# Nanobody mutations at the interface with a DUF6973 protein

The target was a DUF6973 domain-containing protein from Streptomyces.

Target sequence: MSKSWRKKIIEANVCMPLGWRGCALASAISGMLLATFRSGAKNNVIRHFMWQASLTFYFGARAAKGLGDAHEWCQTGRDTHIDQHNNSVARIFAVRNWWAMLSWYTWGVIWVSLYFFARVYYYANGVLRRNQEGNL

Starting nanobody, numbered sequentially along the chain: QVQLVESGGGLVQAGGSLRLSCAASGFTYPIRIMAWYRQAPGKEREWVAAIRTIDDDTKYADSVKGRFTISRDNAKNTVYLQMNSLKPEDTAVYYCYVLSYGSYWGQGTQVTVSA

Computed backbone of the complex, before any changes:
């Protein structure tokens, strides 16, 4: 009844301002990214970037940050500050380039484009952070 | 029921002006972005202009920058596209777009610019 139930309560409270349809969309985004980018330190970085950029596009940076912070609070990972940094990079990207995502208006083009930028920023020094305990 | 109603299209001579309107109604969730797209015969639909509702920041495709102006009326949930210095290549069906926890499209209004 412990962390799993508390996580669901926290996520529900953060998601409630989005309504049930907004929460369903947020969950669908998360689910598709987890299915596509399953495991590995590189996939974690790419997934977080695409996840937070997408949420920022649909719901705005405040809502995306709230969902991201709730996720990281409930996470049992090693370097949540790395994920929080990468989440912020993704939010800033989406806020600064909000019109570019409109030009990618089909769902598939949006995700391919975000994947492209996630990879570019993954390999650029000082942009996205990587897990520091192992070679990625 | 969500509705997007475009108006203001028509036939105009090159160098002329038109003002498109799109009235949005029936939205349960906040409207975050209002935009215009266009589709010329035989071409893919392309983004033209957008306004973000939180701060009224506006952006334009390079092909219309300086000639088109997007604006909106808070009270009426209505977005406008003022199109000046129109060219024959601006001929297209113009679509209203709204982002509100999902994408919503108008049915389109024809703009025809004669040489």
């Amino acid at each position: 009844m412990s962390k799993s139930w508390r996580k669901k309560i926290i996520e529900a409270n953060v998601c409630m301002p989005l309504g049930w349809r907004g929460c369903a969309l947020a969950s669908a985004i998360s689910g598709m990214l987890l299915a596509t980018f399953r495991s590995g330190a590189k996939n974690n970085v790419i997934r977080h970037f695409m996840w937070q950029a997408s949420l920022t596009f649909y719901f705005g940076a405040r809502a995306a940050k709230g969902l991201g912070d709730a996720h990281e609070w409930c996470q049992t990972g090693r370097d949540t500050h790395i994920d929080q940094h990468n989440n912020s990079v993704a939010r800033i990207f989406a806020v600064r380039n909000w019109w570019a995502m409109l030009s990618w208006y089909t769902w598939g083009v949006i995700w391919v484009s975000l994947y492209f930028f996630a990879r570019v920023y993954y390999y650029a020094n000082g942009v996205l952070r990587r897990n520091q305990e192992g070679n990625l | 029921q969500v509705q997007l109603v475009e108006s203001g299209g028509g036939l105009v001579q090159a160098g002329g002006s038109l003002r498109l309107s799109c009235a949005a109604s029936g939205f349960t969730y906040p409207i975050r972005i209002m935009a215009w797209y266009r589709q010329a015969p035989g071409k893919e639909r392309e983004w033209v202009a957008a306004i973000r509702t939180i701060d009224d920041d506006t952006k334009y495709a390079d092909s219309v920058k300086g000639r088109f102006t997007i604006s909106r009326d808070n009270a009426k949930n209505t977005v406008y596209l003022q199109m000046n210095s129109l060219k024959p290549e601006d001929t297209a069906v113009y679509y209203c777009y709204v982002l509100s926890y999902g994408s919503y499209w108008g049915q389109g209004t024809q703009v025809t610019v004669s040489a």

Every structure and binding outcome described here was predicted by computation, and none was measured.

## The CDR loops and target W98

The first trial changed the binder's R to L at position 52, in CDR2, and L to K at position 99, in CDR3. Predicted affinity fell, and the starting design remained the parent sequence. L52 still lay against target W98, but K99 only grazed target F57 and Y58, where leucine had packed. A charged side chain may have suited this aromatic patch poorly, although the mutations were not tested separately.

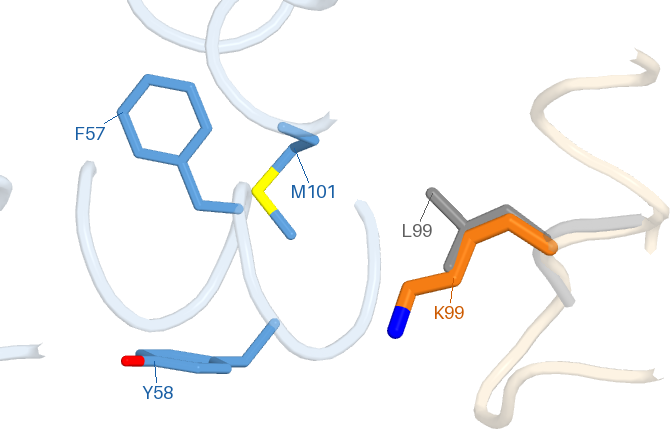
L to K at position 99 near target F57, Y58 and M101, with the old binder laid onto the new pose (old side chain gray, new orange, target residues blue). Each close-up shows one of several predicted models, with close polar atoms joined by dashes; the description keeps to bonds found in a majority of the models.

The second trial combined Y to S at position 29, in CDR1, with D to E at position 57, in CDR2. This variant ranked better and became the parent sequence. Serine gave up the tyrosine's contacts with target L18, G19 and R21, suggesting that they were dispensable. Glutamate, like the shorter aspartate, hydrogen-bonded to target W98 and rested against it. The contacts offered no clear explanation for the gain.

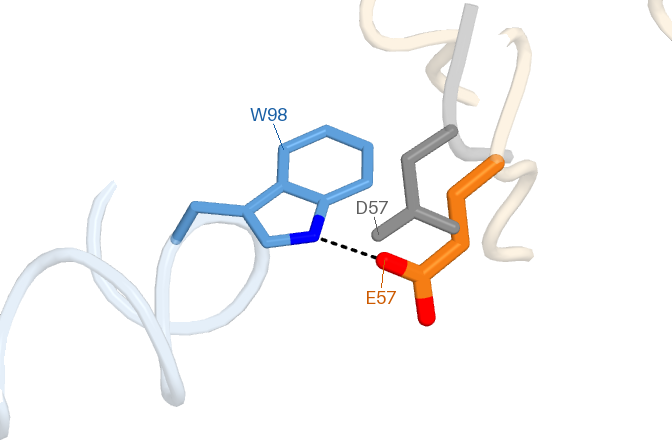
D to E at position 57, beside target W98.

With R to L at position 32, in CDR1, and R to D at position 52, the nanobody was far less likely to bind, by the model, and could not be placed reliably. In the parent sequence, R32 hydrogen-bonded to the backbone of target T56, F57 and Y58, while R52 bonded to the backbone of target V95 and lay against W98. Neither new side chain could donate such bonds, which may explain the loss.

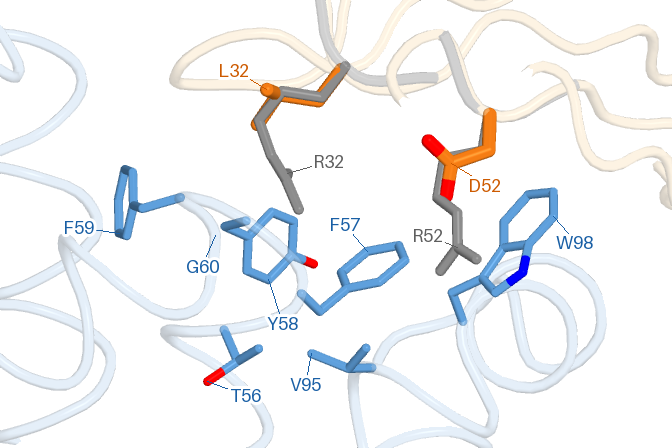
R to L at position 32 and R to D at position 52, laid onto the earlier pose near target T56 to G60, V95 and W98.

The next trial paired R to K at position 52 with G to Y at position 102, in CDR3, and ranked far worse. K52 preserved the contacts with target V95 and W98. The new tyrosine hydrogen-bonded to the backbone of target L18, but binder R32 lost its bond to target T56, and framework W47 parted from target W99 and S103. Replacing a small, flexible glycine may have shifted the binder, though a cost from lysine could not be excluded.

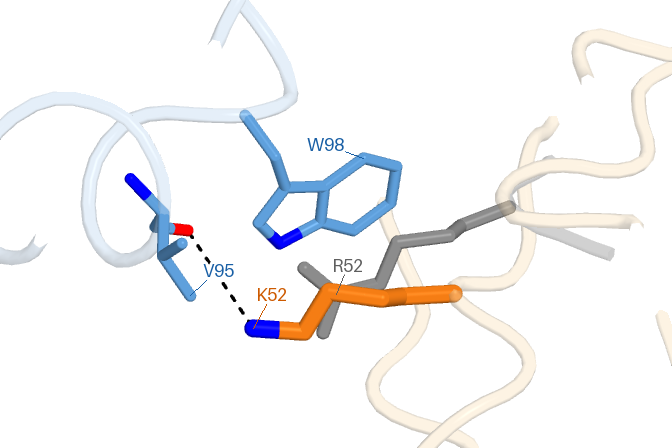
R to K at position 52, with target V95 and W98.

Within CDR3, G to R at position 102 and S to T at position 103 were together predicted to be strongly deleterious. The original residues had only brushed target Y58, and their replacements made no stable contact. Binder R32 also lost its bonds to the backbone of target F57 and Y58, suggesting that changes in this loop could disturb CDR1.

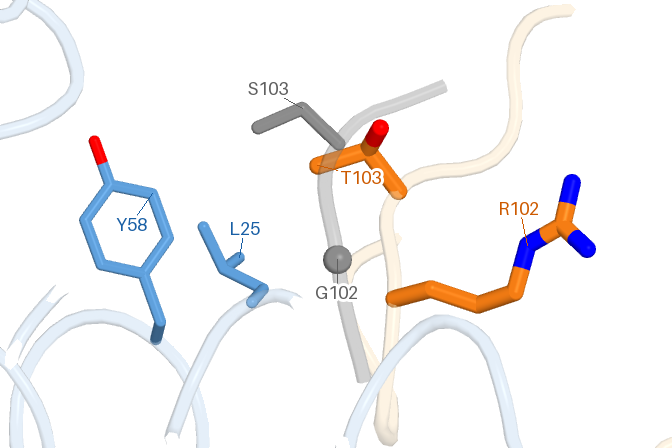
G to R at position 102 and S to T at position 103, near target L25 and Y58.

Mutating I to W at position 33, in CDR1, and I to T at position 51, in CDR2, lowered predicted affinity sharply. W33 retained contact with target W98 and L102 and also reached M101, while position 51 stayed peripheral. However, binder R45, W47 and Y97 lost their packing against target Y105, W99 and L102, respectively. The bulky indole may have gained local contact at the expense of the wider fit.

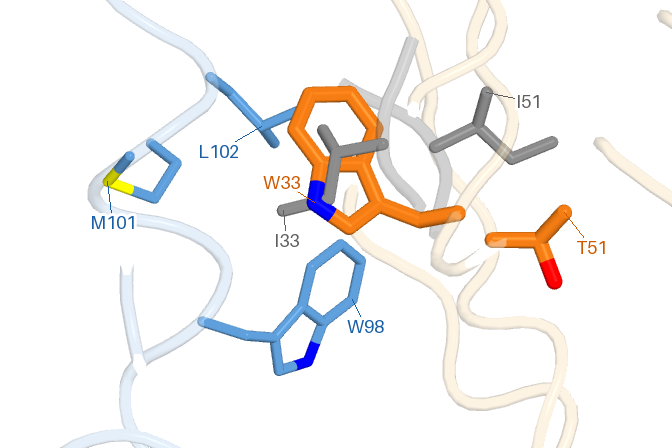
I to W at position 33 and I to T at position 51, with target W98, M101 and L102.

A variant carrying R to F at position 32 and R to Y at position 52 ranked far below the parent sequence. No dependable binding geometry emerged. Although both arginines had lain beside aromatic target residues, rings were apparently poor substitutes for long, flexible side chains that could reach backbone carbonyls.

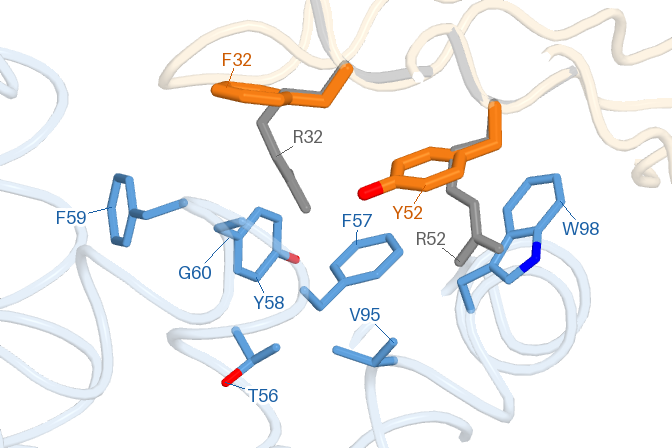
R to F at position 32 and R to Y at position 52, laid onto the earlier pose beside target T56 to G60, V95 and W98.

The eighth trial introduced K to L at position 59, in CDR2, and S to M at position 103. The variant was predicted to bind much more weakly, and its position on the target was uncertain. Binder K59 had lain against target W98 and W99. Lysine can offer tryptophan both a hydrocarbon stem and a positive charge, so the shorter, neutral leucine may have fitted less well, though methionine could also have contributed.

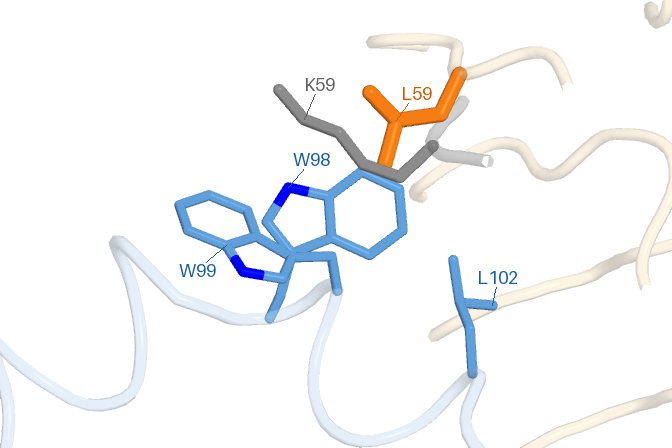
K to L at position 59, near target W98, W99 and L102.

Predicted affinity fell steeply after R to W at position 32 was combined with R to M at position 52. The model found no convincing arrangement for the complex. Both replacements offered ample nonpolar surface, but this presumably could not make up for the arginines' hydrogen bonds to the target backbone.

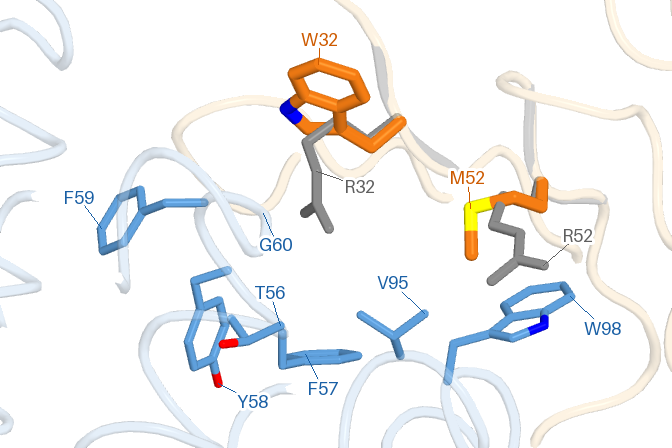
R to W at position 32 and R to M at position 52, laid onto the earlier pose with target T56 to G60, V95 and W98.

## CDR3 and the surface around target Y58

The tenth trial changed I to L at position 33 and Y to M at position 101, in CDR3. By the model, binding became far less likely, and the pose was too uncertain to interpret. In the parent sequence, I33 had rested on target W98 and L102, and Y101 on target L18 and F59. Either the branching of isoleucine or the flat ring of tyrosine may have provided a fit that hydrophobicity alone could not.

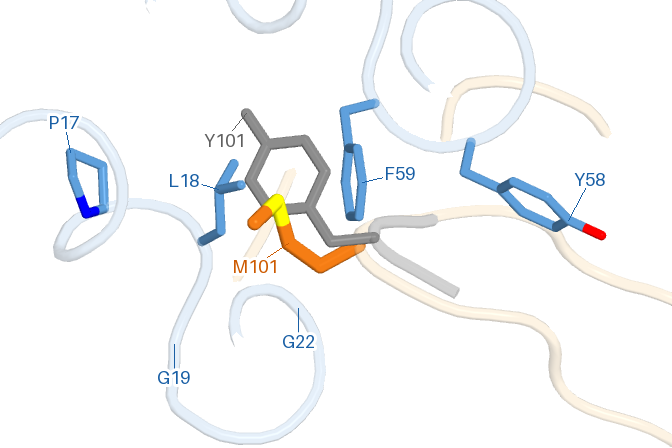
Y to M at position 101, laid onto the earlier pose near target L18, G22, Y58 and F59.

Next came R to G at position 52 with S to L at position 100, in CDR3, a pair that ranked far worse. The binder could not be positioned with confidence. Glycine removed the side chain that had engaged target V95 and W98, while leucine added bulk where serine had only skimmed target Y58. Either change could have been responsible.

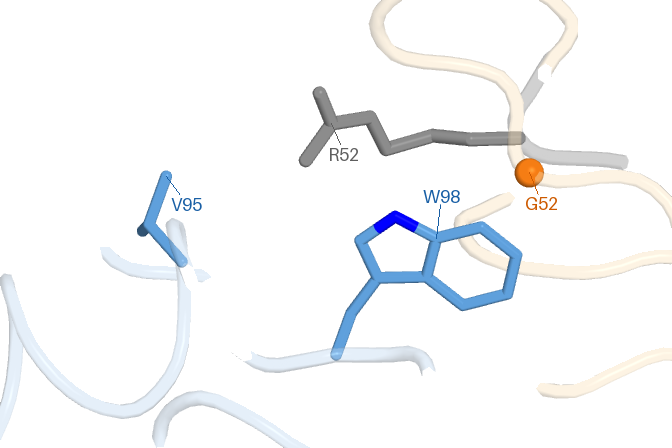
R to G at position 52, beside target V95 and W98.

When I to E at position 54, in CDR2, was combined with S to H at position 103, predicted affinity rose, and the variant became the parent sequence. Position 54 made no lasting contact before or after. H103, in contrast, hydrogen-bonded to target Y58 and packed against target Y58 and Y105, as suits a polar aromatic ring. Binder Y101 also gained contact with target G22, while framework R45 and W47 lost packing against target Y105 and S103, respectively. Histidine seemed the likelier source of the gain, but this trial did not isolate it.

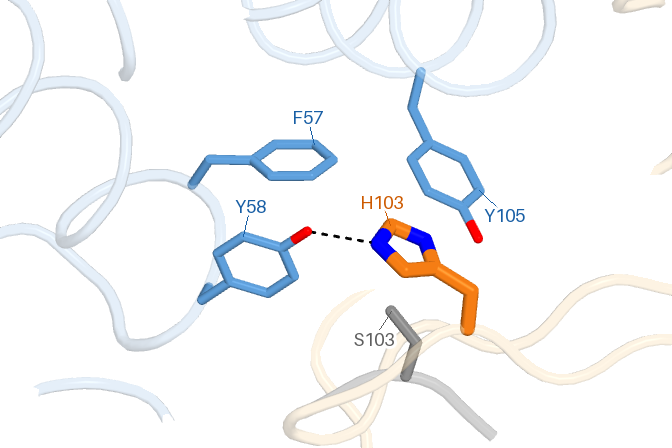
S to H at position 103, with target F57, Y58 and Y105.

On this background, I to L at position 33 and H to T at position 103 were predicted to be highly deleterious. L33 touched the same target residues as isoleucine, W98 and L102, whereas T103 lost the histidine's hold on target Y58 and Y105. This was consistent with a role for the ring, although leucine had also appeared in the poorly ranked tenth trial and may have carried its own cost.

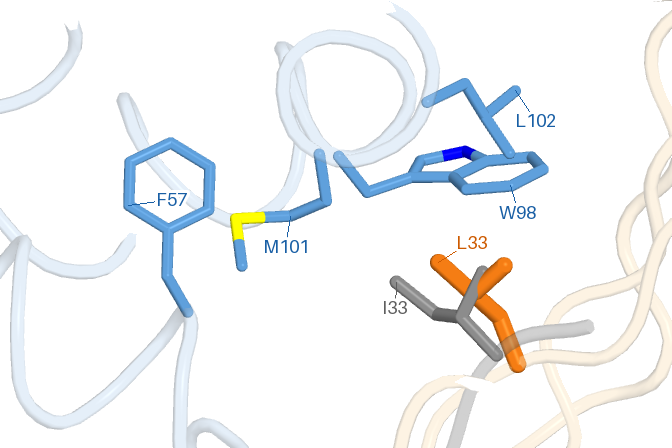
I to L at position 33, among target F57, W98, M101 and L102.

The following trial introduced R to M at position 32 and L to F at position 99, and the variant was predicted to bind more weakly. M32 lay against target Y58 and F59 without the arginine's backbone bonds to target T56 and F57. F99 kept contact with target Y58 but exchanged F57 for M101. Binder I33 and Y97 also lost their packing against target L102, suggesting that the neighbouring surfaces had shifted.

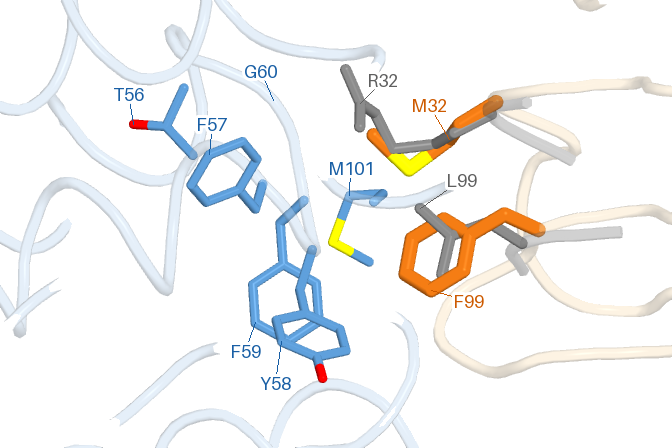
R to M at position 32 and L to F at position 99, with target T56 to G60 and M101.

Changing Y to G at position 101 and H to D at position 103 produced a large fall in predicted affinity. G101 made only glancing contacts in place of the tyrosine's packing against target L18, G22 and F59, and D103 scarcely reached target Y58. A new bond from binder S29 to the backbone of target L18 apparently could not compensate for removing both rings from CDR3.

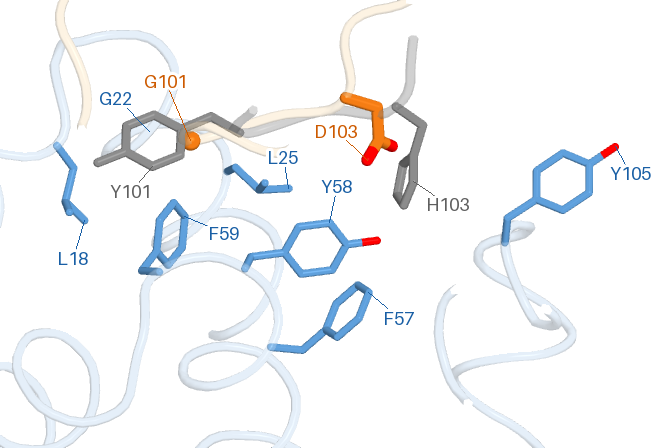
Y to G at position 101 and H to D at position 103, near target L18, G22, Y58, F59 and Y105.

## The target backbone near F57 and the tryptophan patch

The combination of R to K at position 32 and L to F at position 99 ranked worse than the parent sequence. Lysine kept the positive charge but bonded to the backbone of target F59 instead of T56 and F57. F99 again traded target F57 for M101, and packing against target L102 was lost as in the earlier F99 variant. This recurrence suggested that the larger ring caused the rearrangement, although its share of the outcome remained unknown.

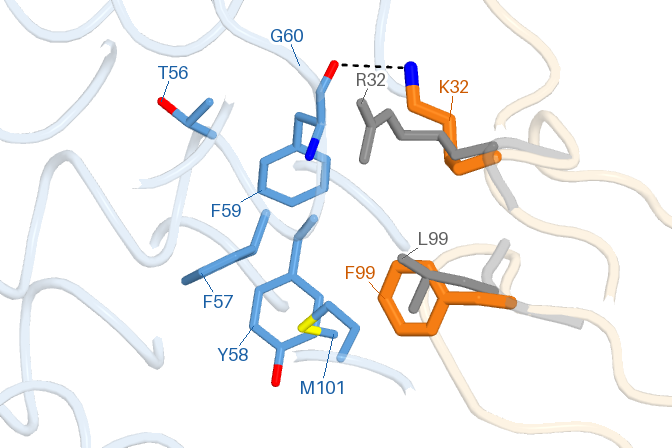
R to K at position 32 and L to F at position 99, beside target T56 to G60 and M101.

With R to N at position 32 and H to S at position 103, the nanobody was predicted to bind far more weakly. The shorter N32 still bonded to the backbone of target F57 but not T56, and S103 had no persistent contact. Binder Y101 moved from target L18 and G22 to R21. Weaker anchoring by both CDR1 and CDR3 was a plausible explanation.

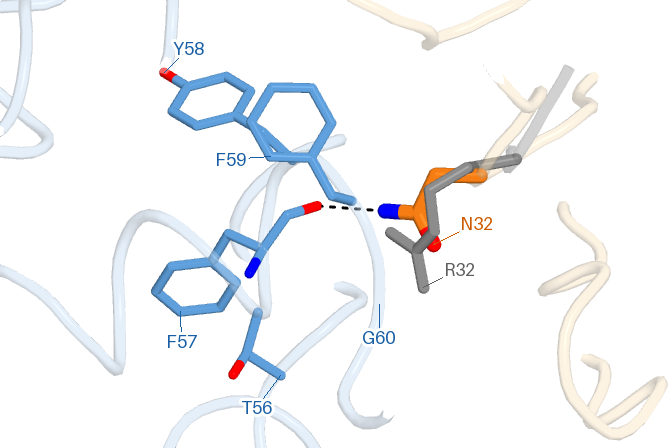
R to N at position 32, alongside target T56 to G60.

The eighteenth trial paired K to F at position 59 with Y to L at position 97, in CDR3. It ranked far worse, and the parent sequence was retained. Binder K59 had contacted target W98 and W99, and binder Y97 had rested on target L102. Losing the lysine's charge or the tyrosine's broad ring may have mattered, but no trustworthy pose was available to distinguish these possibilities.

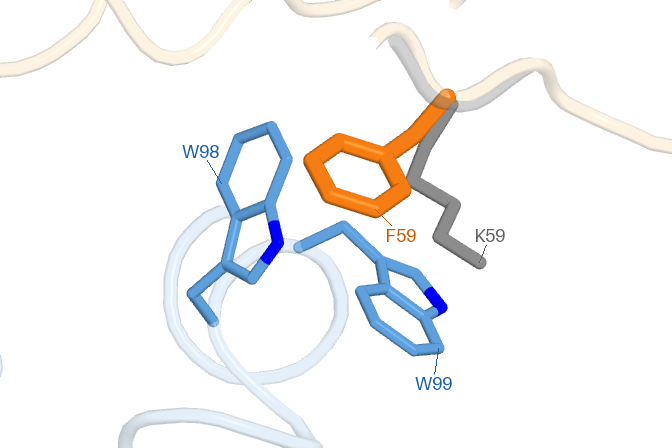
K to F at position 59, laid onto the earlier pose beside target W98 and W99.

## The interface as a whole

The best design came from the twelfth trial and carried Y to S at position 29, I to E at position 54, D to E at position 57 and S to H at position 103. It ranked far better than the starting nanobody, and its interface was predicted with moderate confidence.

Final sequence: QVQLVESGGGLVQAGGSLRLSCAASGFTSPIRIMAWYRQAPGKEREWVAAIRTEDDETKYADSVKGRFTISRDNAKNTVYLQMNSLKPEDTAVYYCYVLSYGHYWGQGTQVTVSA

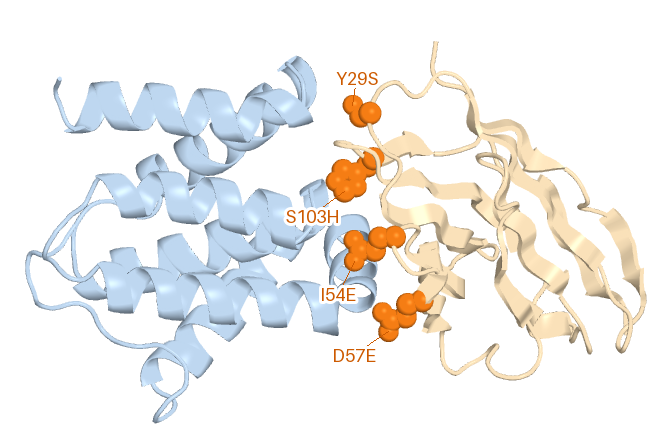
The final complex, with the target in pale blue, the binder in pale orange and the side chains that differ from the start as orange spheres.

The predictions favoured a binder that covered the target's aromatic and leucine side chains while hydrogen-bonding to nearby polar groups. They preferred arginine at binder positions 32 and 52, where it reached the target backbone at T56 and F57, and at V95, respectively. Around target W98, W99 and L102, the best design used an acidic hydrogen-bond acceptor at position 57, lysine at 59, and packing from I33, W47, A50 and Y97, with framework Y37 bonding to target L102 and T106. In CDR3, the predictions favoured leucine at 99 against target F57 and Y58, tyrosine at 101 against target L18, G22 and F59, and histidine at 103 against target Y58 and Y105.

The model disfavoured variants that replaced either arginine, altered I33 or K59, put charge or extra bulk at position 99, enlarged S100 or G102, or removed the CDR3 rings. Because mutations were always made in pairs, these preferences for single positions remained inferences. Taken together, they pointed to closely fitting side chains that kept their hydrogen bonds, and away from simply adding hydrophobic bulk.